The binder covers a largely helical surface of its target, a DNA-binding NtrC family response regulator from Pseudomonadaceae, possibly a single domain of it. On this surface, leucines and alanines lie among acidic side chains, with loops at the edges. The binder is a nanobody, numbered sequentially along its chain. Every structure and binding effect here is computed, and however believable, none has been measured.

Target sequence: MNQASSPLGSYRPLLLLVEDEPLLRELATEALEALVDLQVIAVSTADAALNYLEQNGARIDVLFTDVRMPGRLDGEALAQLVAQRWPHIPVILTSGDRLAVPRGAGRTRFMPKPWHIDDMANCVNEALGQSRVA

Starting nanobody: QVQLQESGGGLVQPGGSLRLSCAASGSISGIKTVGWYRQAPGKQREPVAISGNDGRTYYAEPVKGRFTISRDNAQNKVYLQMNSLKPEDTAVYYCWLLDTAEKTFSWGQGTQVTVSS

Here is the predicted structure of the unmutated complex.
């Protein structure tokens, strides 16, 4: 296992992004890395996200996932698995459709598409328990 | 602060073309990512195209093959070439940029594009 940073050095939060549309994946990656000062790991399916979590879940600080995507697992199912198996990870679900985030879904939030870049950064900061200095 | 000014909008017939320009001024030390959003009447802003500093470009599905983003880093300008315009492209178009040195996100004031016969 590579050590990317010292245990005593600076810490950069790690965001797992699950988005199958390349424009949105690049937009979110660039905006969040610059505005929130975090590292983004981007995958295009919930199945790939689960594989990453199986190996790296302890290091993930926030999951940002589309609800609808190709594969066996959708984003709501992924969010439920994360709430059970990695409860330290807040989840942001995003969709072009209206959603009701279930009560008691742990630390799950909803962010509608289309994204405004400032709203996206603020939502991630809130999920991390951080406030952006205006 | 960075100031962004769009130009090149207007009224055009379906099938026509427009070229939008966006000039950035002010305290700019480095630009990593630039792009365009649009806002159609009664809708929220949505991303249209982005260009990274390395020249990679990404487009929303409704505009792929019709729109081309480009940039001139020496002059701090961003362009959007819009071909084969359709009525659903009618919107206010906003440029934006990410200033990597200041870690800030800046918007322009917008330019109206109207595609109508």
């Amino acid at each position: 296992m590579n050590q990317a940073s010292s245990p005593l050095g600076s810490y950069r939060p790690l965001l797992l992004l699950v988005e199958d549309e390349p424009l949105l994946r690049e937009l979110a990656t660039e905006a969040l890395e610059a505005l929130v000062d975090l590292q983004v790991i981007a995958v295009s399916t919930a199945d790939a996200a689960l594989n990453y979590l199986e190996q790296n879940g302890a290091r993930i600080d926030v999951l940002f996932t589309d609800v609808r995507m190709p594969g066996r697992l959708d984003g709501e199912a992924l969010a439920q698995l994360v709430a059970q198996r990695w409860p330290h990870i807040p989840v942001i679900l995003t969709s072009g459709d209206r959603l009701a985030v279930p009560r008691g879904a742990g630390r799950t939030r909803f962010m509608p598409k289309p994204w405004h870049i400032d709203d996206m950064a603020n939502c991630v900061n809130e999920a991390l328990g951080q406030s952006r200095v205006a | 602060q960075v100031q962004l000014q769009e130009s090149g909008g207007g009224l055009v017939q379906p099938g026509g073309s427009l070229r939008l320009s966006c000039a950035a001024s002010g305290s700019i030390s480095g630009i990593k990512t630039v792009g365009w959003y649009r806002q159609a009447p009664g809708k929220q802003r949505e991303p249209v195209a982005i260009s990274g500093n390395d020249g990679r470009t990404y487009y929303a599905e409704p505009v792929k093959g019709r729109f081309t983003i480009s940039r001139d880093n020496a002059q701090n300008k961003v362009y959007l070439q819009m071909n084969s315009l359709k009525p659903e492209d009618t919107a206010v178009y906003y440029c934006w940029l990410l200033d990597t040195a200041e870690k800030t996100f800046s918007w322009g004031q917008g330019t109206q594009v109207t595609v109508s016969s």

Mutations are always in the nanobody. Each variant is built on the template, the best design so far, and compared with it.

## Variant 1

What happens when CDR1 takes T33I and CDR3 takes L98D?

Result: Predicted binding is far weaker, and the model cannot place the nanobody reliably. In the template, Thr33 hydrogen-bonds to the target's Glu30, while Leu98 rests against the target's Glu30, Ala34 and Leu35. Isoleucine cannot make that bond, and aspartate probably suffers between nonpolar groups and another acid.

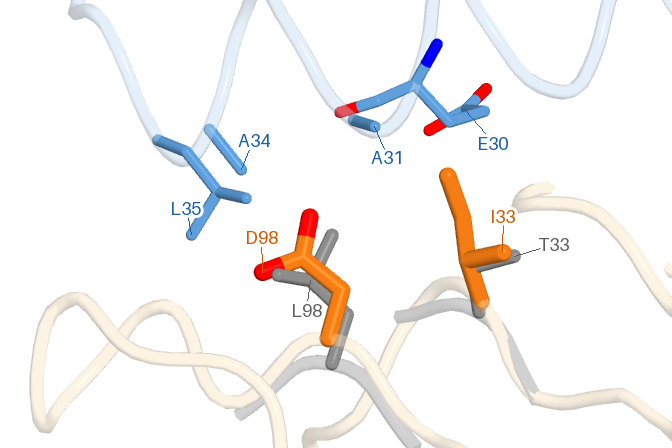
T33I/L98D overlaid on the template's pose near target Glu30, Ala34 and Leu35, with old side chains gray, new ones orange and target residues blue. These views use one predicted model apiece and draw its polar contacts as dashes; the discussion ignores those that don't recur across predictions.

## Variant 2

How does Y58W/L98V/K103R, spanning CDR2 and CDR3, fare?

Result: It comes out behind in the prediction, and the pose shifts. Tyr58 lies across the target's Pro22, Leu23 and Glu26, whereas Trp58 keeps Leu23 and hydrogen-bonds to Glu21. The shorter Val98 reaches only Glu30. Arg103 touches the target's Ala34 and Asp37 but lacks the salt bridge that Lys103 makes to Asp37. Framework Tyr37 also loses its hydrogen bond to the backbone of target Trp115, so the disturbance extends beyond the mutated sites.

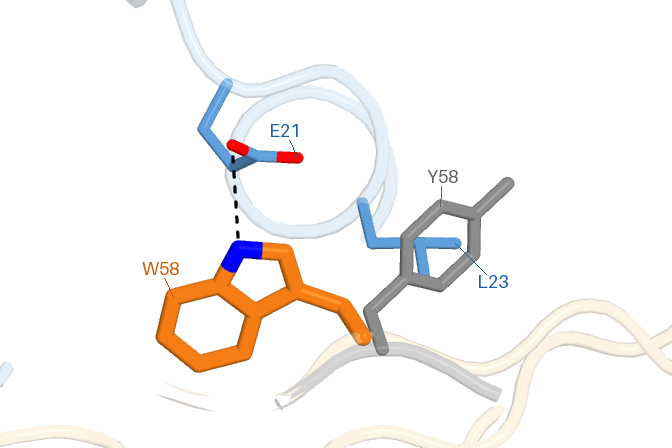
Y58W beside target Glu21 and Leu23, with the old binder overlaid on the new pose.

## Variant 3

What do two tyrosines in CDR3, L98Y/F105Y, do?

Result: The variant falls far behind in the prediction, with no dependable pose. The template's Leu98 and Phe105 both meet the target's Leu35, and Phe105 also covers Ile117. Extra bulk and hydroxyl groups may be hard to fit into this nonpolar patch.

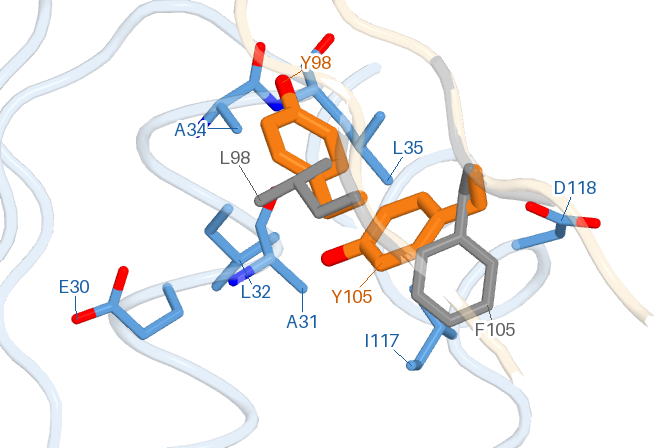
L98Y/F105Y overlaid on the template's pose near target Ala34, Leu35 and Ile117.

## Variant 4

Staying in CDR3, what about L98I/T100R?

Result: Predicted binding is stronger. Thr100 has no lasting contact, but Arg100 forms salt bridges with the target's Glu30 and Glu33 and lies against Ala34. Ile98 keeps Glu30 and exchanges Ala34 and Leu35 for Ala31, while the nanobody's Trp96 loses target Ile117. A long cation reaching these helix acids is a likely benefit, though the two mutations cannot be separated here. Both enter the template.

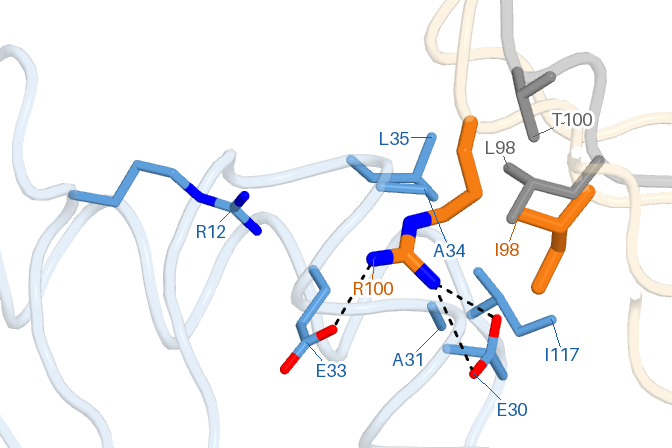
L98I/T100R among target Glu30, Ala31, Glu33 and Ala34.

## Variant 5

How does CDR2 respond to I50E/Y58F/Y59H?

Result: Predicted binding is much weaker, and no trustworthy pose emerges. The template's Ile50 sits against the target's Leu23, Glu26 and Leu27, so glutamate would put a negative charge between leucines and beside an acid. That is a plausible cause, although Tyr58 also loses its hydroxyl and Tyr59, which only grazes Leu23, changes too.

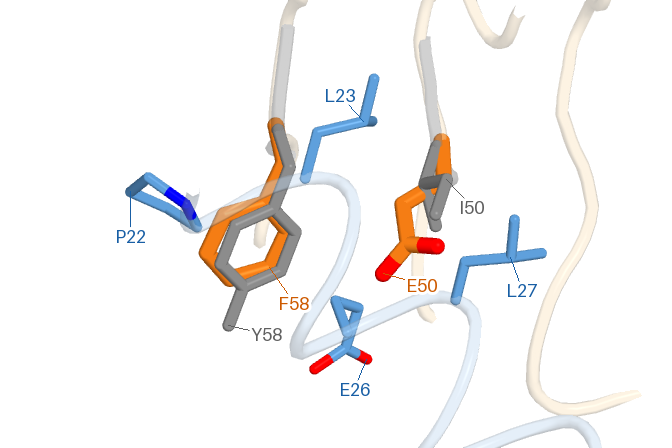
I50E/Y58F overlaid on the template's pose near target Pro22, Leu23, Glu26 and Leu27.

## Variant 6

What follows from Y59F in CDR2 with R100I in CDR3?

Result: This pair comes out behind in the prediction. Phe59 skims the target's Leu23 just as tyrosine does. Ile100 retains Ala34 but cannot form the salt bridges to Glu30 and Glu33, which suggests that the charge matters. Elsewhere, the nanobody's Asn53 gains a hydrogen bond to Glu30, while its Asp54 comes close to the like-charged Glu26.

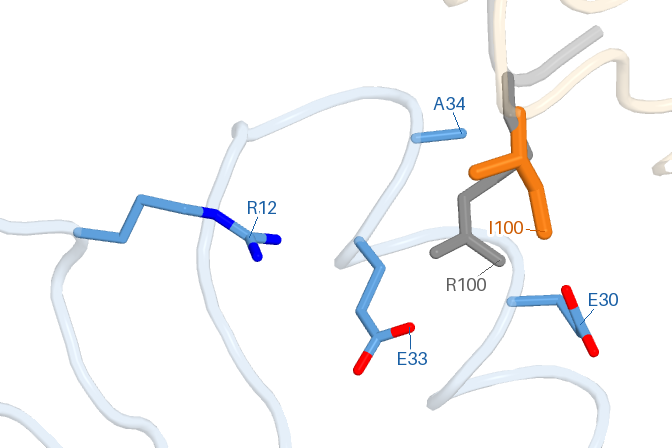
R100I near target Glu30, Glu33 and Ala34.

## Variant 7

Where does I50L/F105G, in CDR2 and CDR3, leave the design?

Result: Predicted binding is about the same, and the template stays. Leu50 meets the same target residues as isoleucine: Leu23, Glu26 and Leu27. Gly105 gives up Ile117 and hardly reaches Leu35. The contacts do not explain why this costs so little, but the ring at 105 appears dispensable.

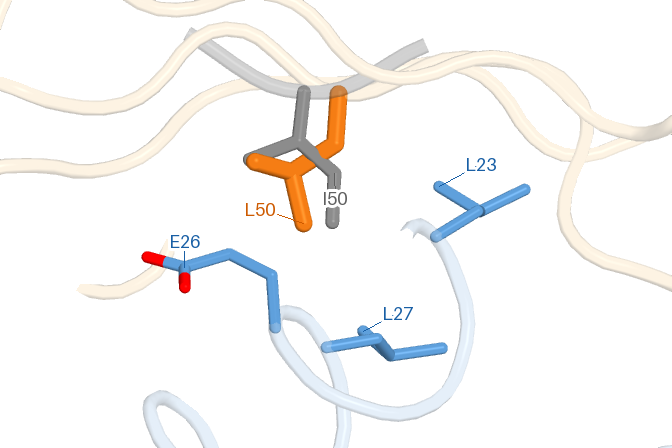
I50L against target Leu23, Glu26 and Leu27.

## Variant 8

What is the effect of Y58W/I98L/F105Y?

Result: It comes out far behind in the prediction. The pose shifts, with Trp58 lying against the target's Glu21, Leu23 and Leu24 in place of tyrosine's Pro22, Leu23 and Glu26. Leu98 keeps isoleucine's partners, Tyr105 adds a hydrogen bond to target Asp118, and the nanobody's Arg56 pairs with Glu26. However, framework Pro47 leaves Leu23 and Leu27, and Thr33 no longer nestles against Glu30. Both variants carrying Trp58 shift, suggesting that its larger ring displaces the nanobody.

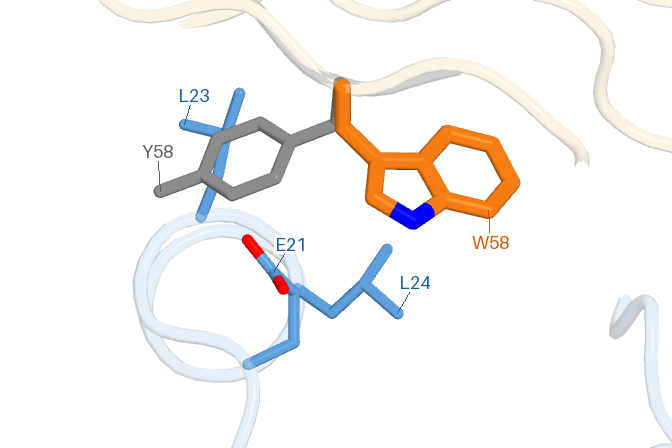
Y58W near target Glu21, Leu23 and Leu24, with the old binder overlaid on the new pose.

## Variant 9

How do two positive charges, I50R/D99K in CDR2 and CDR3, perform?

Result: Predicted binding is far weaker, and the nanobody's placement becomes uncertain. Asp99 only brushes the target's Ala34, whereas Ile50 covers Leu23 and Leu27 next to Glu26. Variants with either charge at 50 now lack a reliable pose, while leucine is tolerated. The site probably needs a nonpolar side chain, though Lys99 may share the blame.

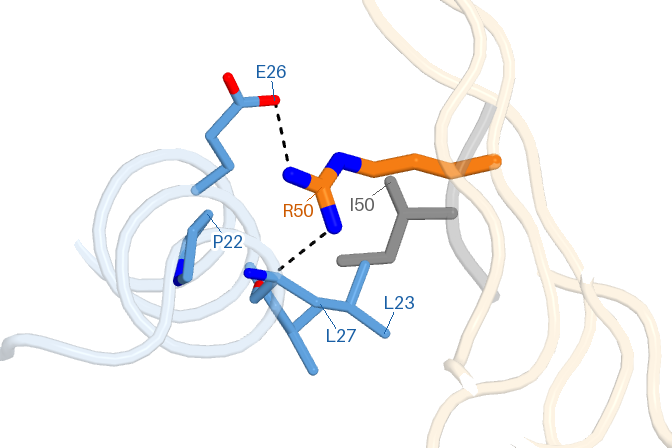
I50R overlaid on the template's pose near target Leu23, Glu26 and Leu27.

## Variant 10

What comes of G52L in CDR2 with K103R in CDR3?

Result: The variant comes out ahead in the prediction. Gly52 has no steady partner, while Leu52 reaches the target's Glu26 and Glu30, whose side chains have nonpolar stems. Arg103 preserves lysine's salt bridge to Asp37, leans on Ala34 and adds hydrogen bonds to the backbone of Glu33 and Ala34. The nanobody's Trp96 also regains Ile117. Arginine's branched tip suits the exposed carbonyls at a helix end, but it makes no such bonds in variant 2, so context seems to matter. Both mutations are carried forward.

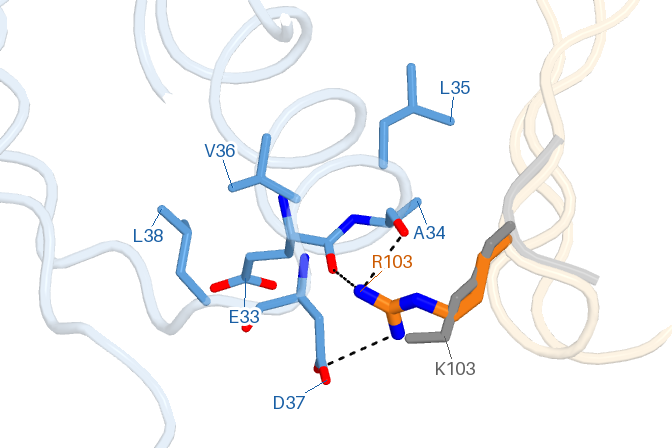
K103R near target Glu33, Ala34 and Asp37.

## Variant 11

What does R56Y/R103K/F105W do to this template?

Result: Predicted binding is weaker. In CDR2, Tyr56 loses arginine's faint touch on the target's Glu26. Lys103 keeps the Asp37 salt bridge but loses the backbone hydrogen bonds. Trp105 spreads beyond Leu35 and Ile117 to His116 and hydrogen-bonds to Asp118. Its wider footprint apparently cannot offset the other changes.

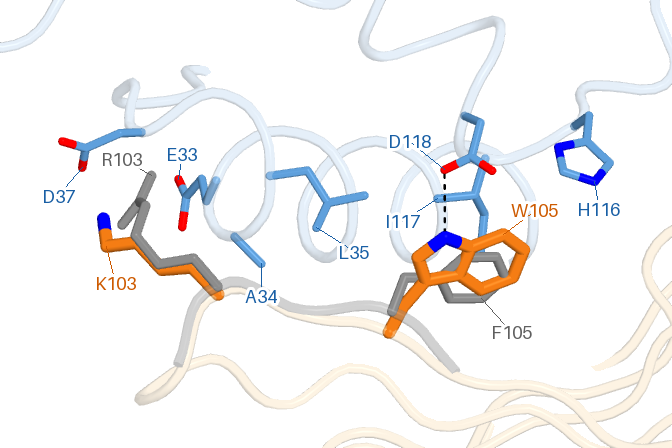
R103K/F105W near target Ala34, Leu35, Asp37, Ile117 and Asp118.

## Variant 12

Back in CDR2, how does Y58R/Y59S compare?

Result: In the prediction, it comes out behind. Arg58 forms a salt bridge with the target's Glu26 but abandons Pro22 and Leu23, while Ser59 remains as marginal as Tyr59. The exposed ion pair may be worth less than the nonpolar cover it replaces.

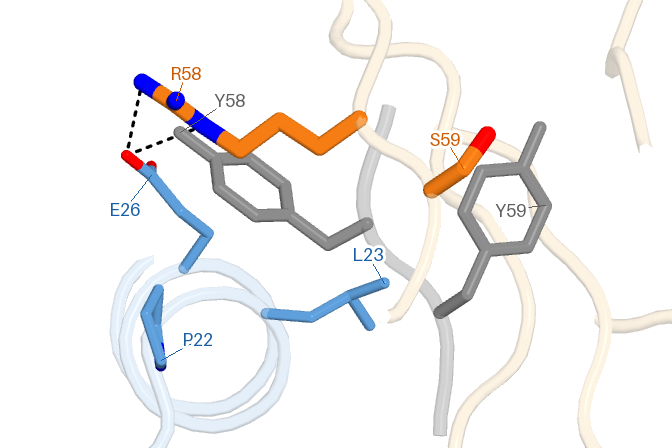
Y58R/Y59S near target Pro22, Leu23 and Glu26.

## Variant 13

What about T33V in CDR1 with F105I in CDR3?

Result: The prediction is essentially level, so neither is kept. Ile105 covers the target's Leu35 and Ile117 as phenylalanine does. Val33 still touches Glu30 but cannot hydrogen-bond to it. The nanobody's Arg100 loses its salt bridges to Glu30 and Glu33, while its Lys32 gains one to Glu30, perhaps compensating.

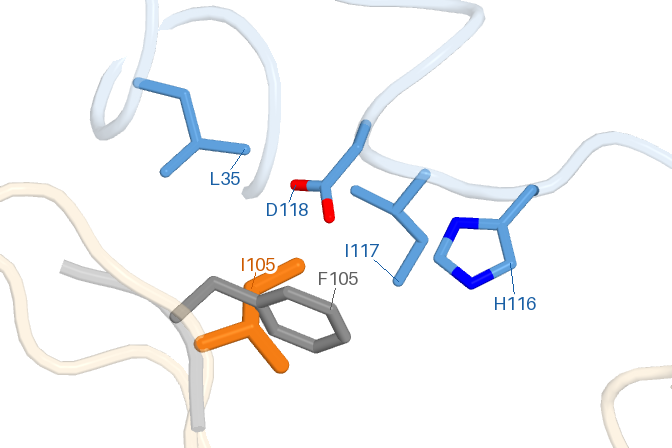
F105I near target Leu35 and Ile117.

## Variant 14

How does Y58E/R103I turn out?

Result: Predicted binding is weaker. Glu58 keeps the target's Pro22 and Leu23 but leaves Glu26, which pairs with the nanobody's Arg56. Ile103 touches only Leu35, forfeiting the Asp37 salt bridge and the backbone hydrogen bonds. Those losses are a likely cause, consistent with variant 11.

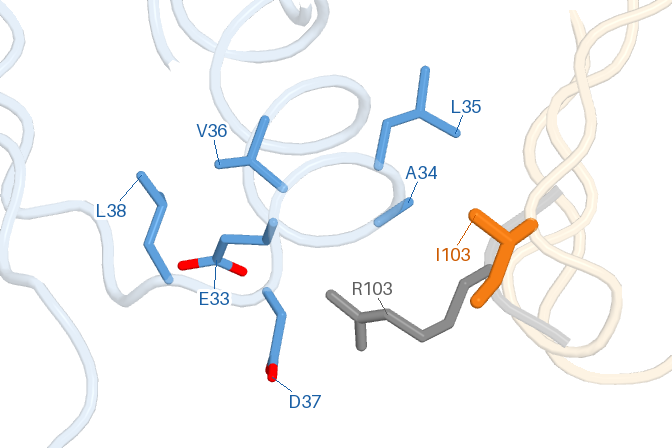
R103I near target Ala34, Leu35 and Asp37.

## Variant 15

What happens with Y58D/I98L/F105L?

Result: There is little change in predicted binding, and the template stands. Asp58 retains the target's Pro22 and Leu23 but sits near the like-charged Glu26, a repulsion that a new salt bridge from the nanobody's Arg56 may soften. Leu98 trades Ala31 for Ala34 and Leu35. Leu105 keeps only Ile117, where framework Trp107 joins it. Position 58 evidently need not be aromatic in this combination.

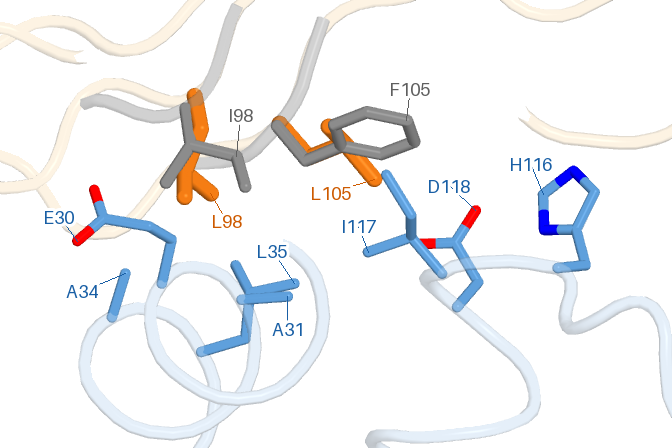
I98L/F105L near target Glu30, Ala34, Leu35 and Ile117.

## Variant 16

What do S29A/K32R in CDR1 and F105L in CDR3 do together?

Result: This variant comes out ahead in the prediction and becomes the template. Position 29 has no steady contact before or after. Unlike the template's Lys32, Arg32 lies against the target's Glu30 and forms a salt bridge with it, while Ile98 loses that residue. Leu105 again gives up Leu35 and shares Ile117 with Trp107. The new salt bridge is a plausible source of the gain, though no variant isolates it.

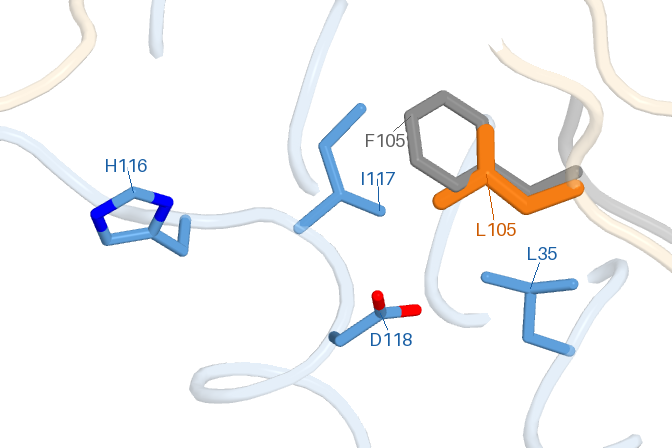
F105L near target Leu35 and Ile117.

## What the target wants

The best design is variant 16, which carries S29A/K32R/G52L/L98I/T100R/K103R/F105L. Its predicted binding is far stronger than that of the starting nanobody, and its modelled interface is confident.

Final sequence: QVQLQESGGGLVQPGGSLRLSCAASGSIAGIRTVGWYRQAPGKQREPVAISLNDGRTYYAEPVKGRFTISRDNAQNKVYLQMNSLKPEDTAVYYCWLIDRAERTLSWGQGTQVTVSS

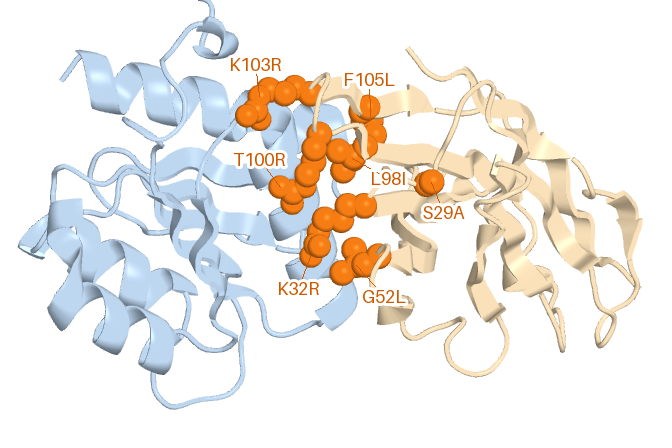
The final complex, with the target pale blue, the binder pale orange and side chains that differ from the start as orange spheres.

The predictions favor a nonpolar center bordered by positive charge. At the center, the nanobody's Tyr37, Pro47, Ile50 and Trp96 together cover the target's Leu23, Leu27 and Ile117, and Tyr37 hydrogen-bonds to the Trp115 backbone. Of these, only position 50 is varied, and it accepts isoleucine or leucine. Position 98 likewise suits either, and tyrosine at 58 covers target Pro22 and Leu23. Position 105 is forgiving, with leucine in the best design.

Along the acidic helix, the predictions favor arginine at 32 for the target's Glu30, at 100 for Glu30 and Glu33, and at 103 for Asp37 and the nearby backbone. Thr33 and Leu52 also meet Glu30.

They disfavor variants with a charge at 50, aspartate or tyrosine at 98, tryptophan at 58, tyrosine or tryptophan at 105, or isoleucine in place of Arg100 or Arg103. Because every variant combines mutations, these preferences remain inferences.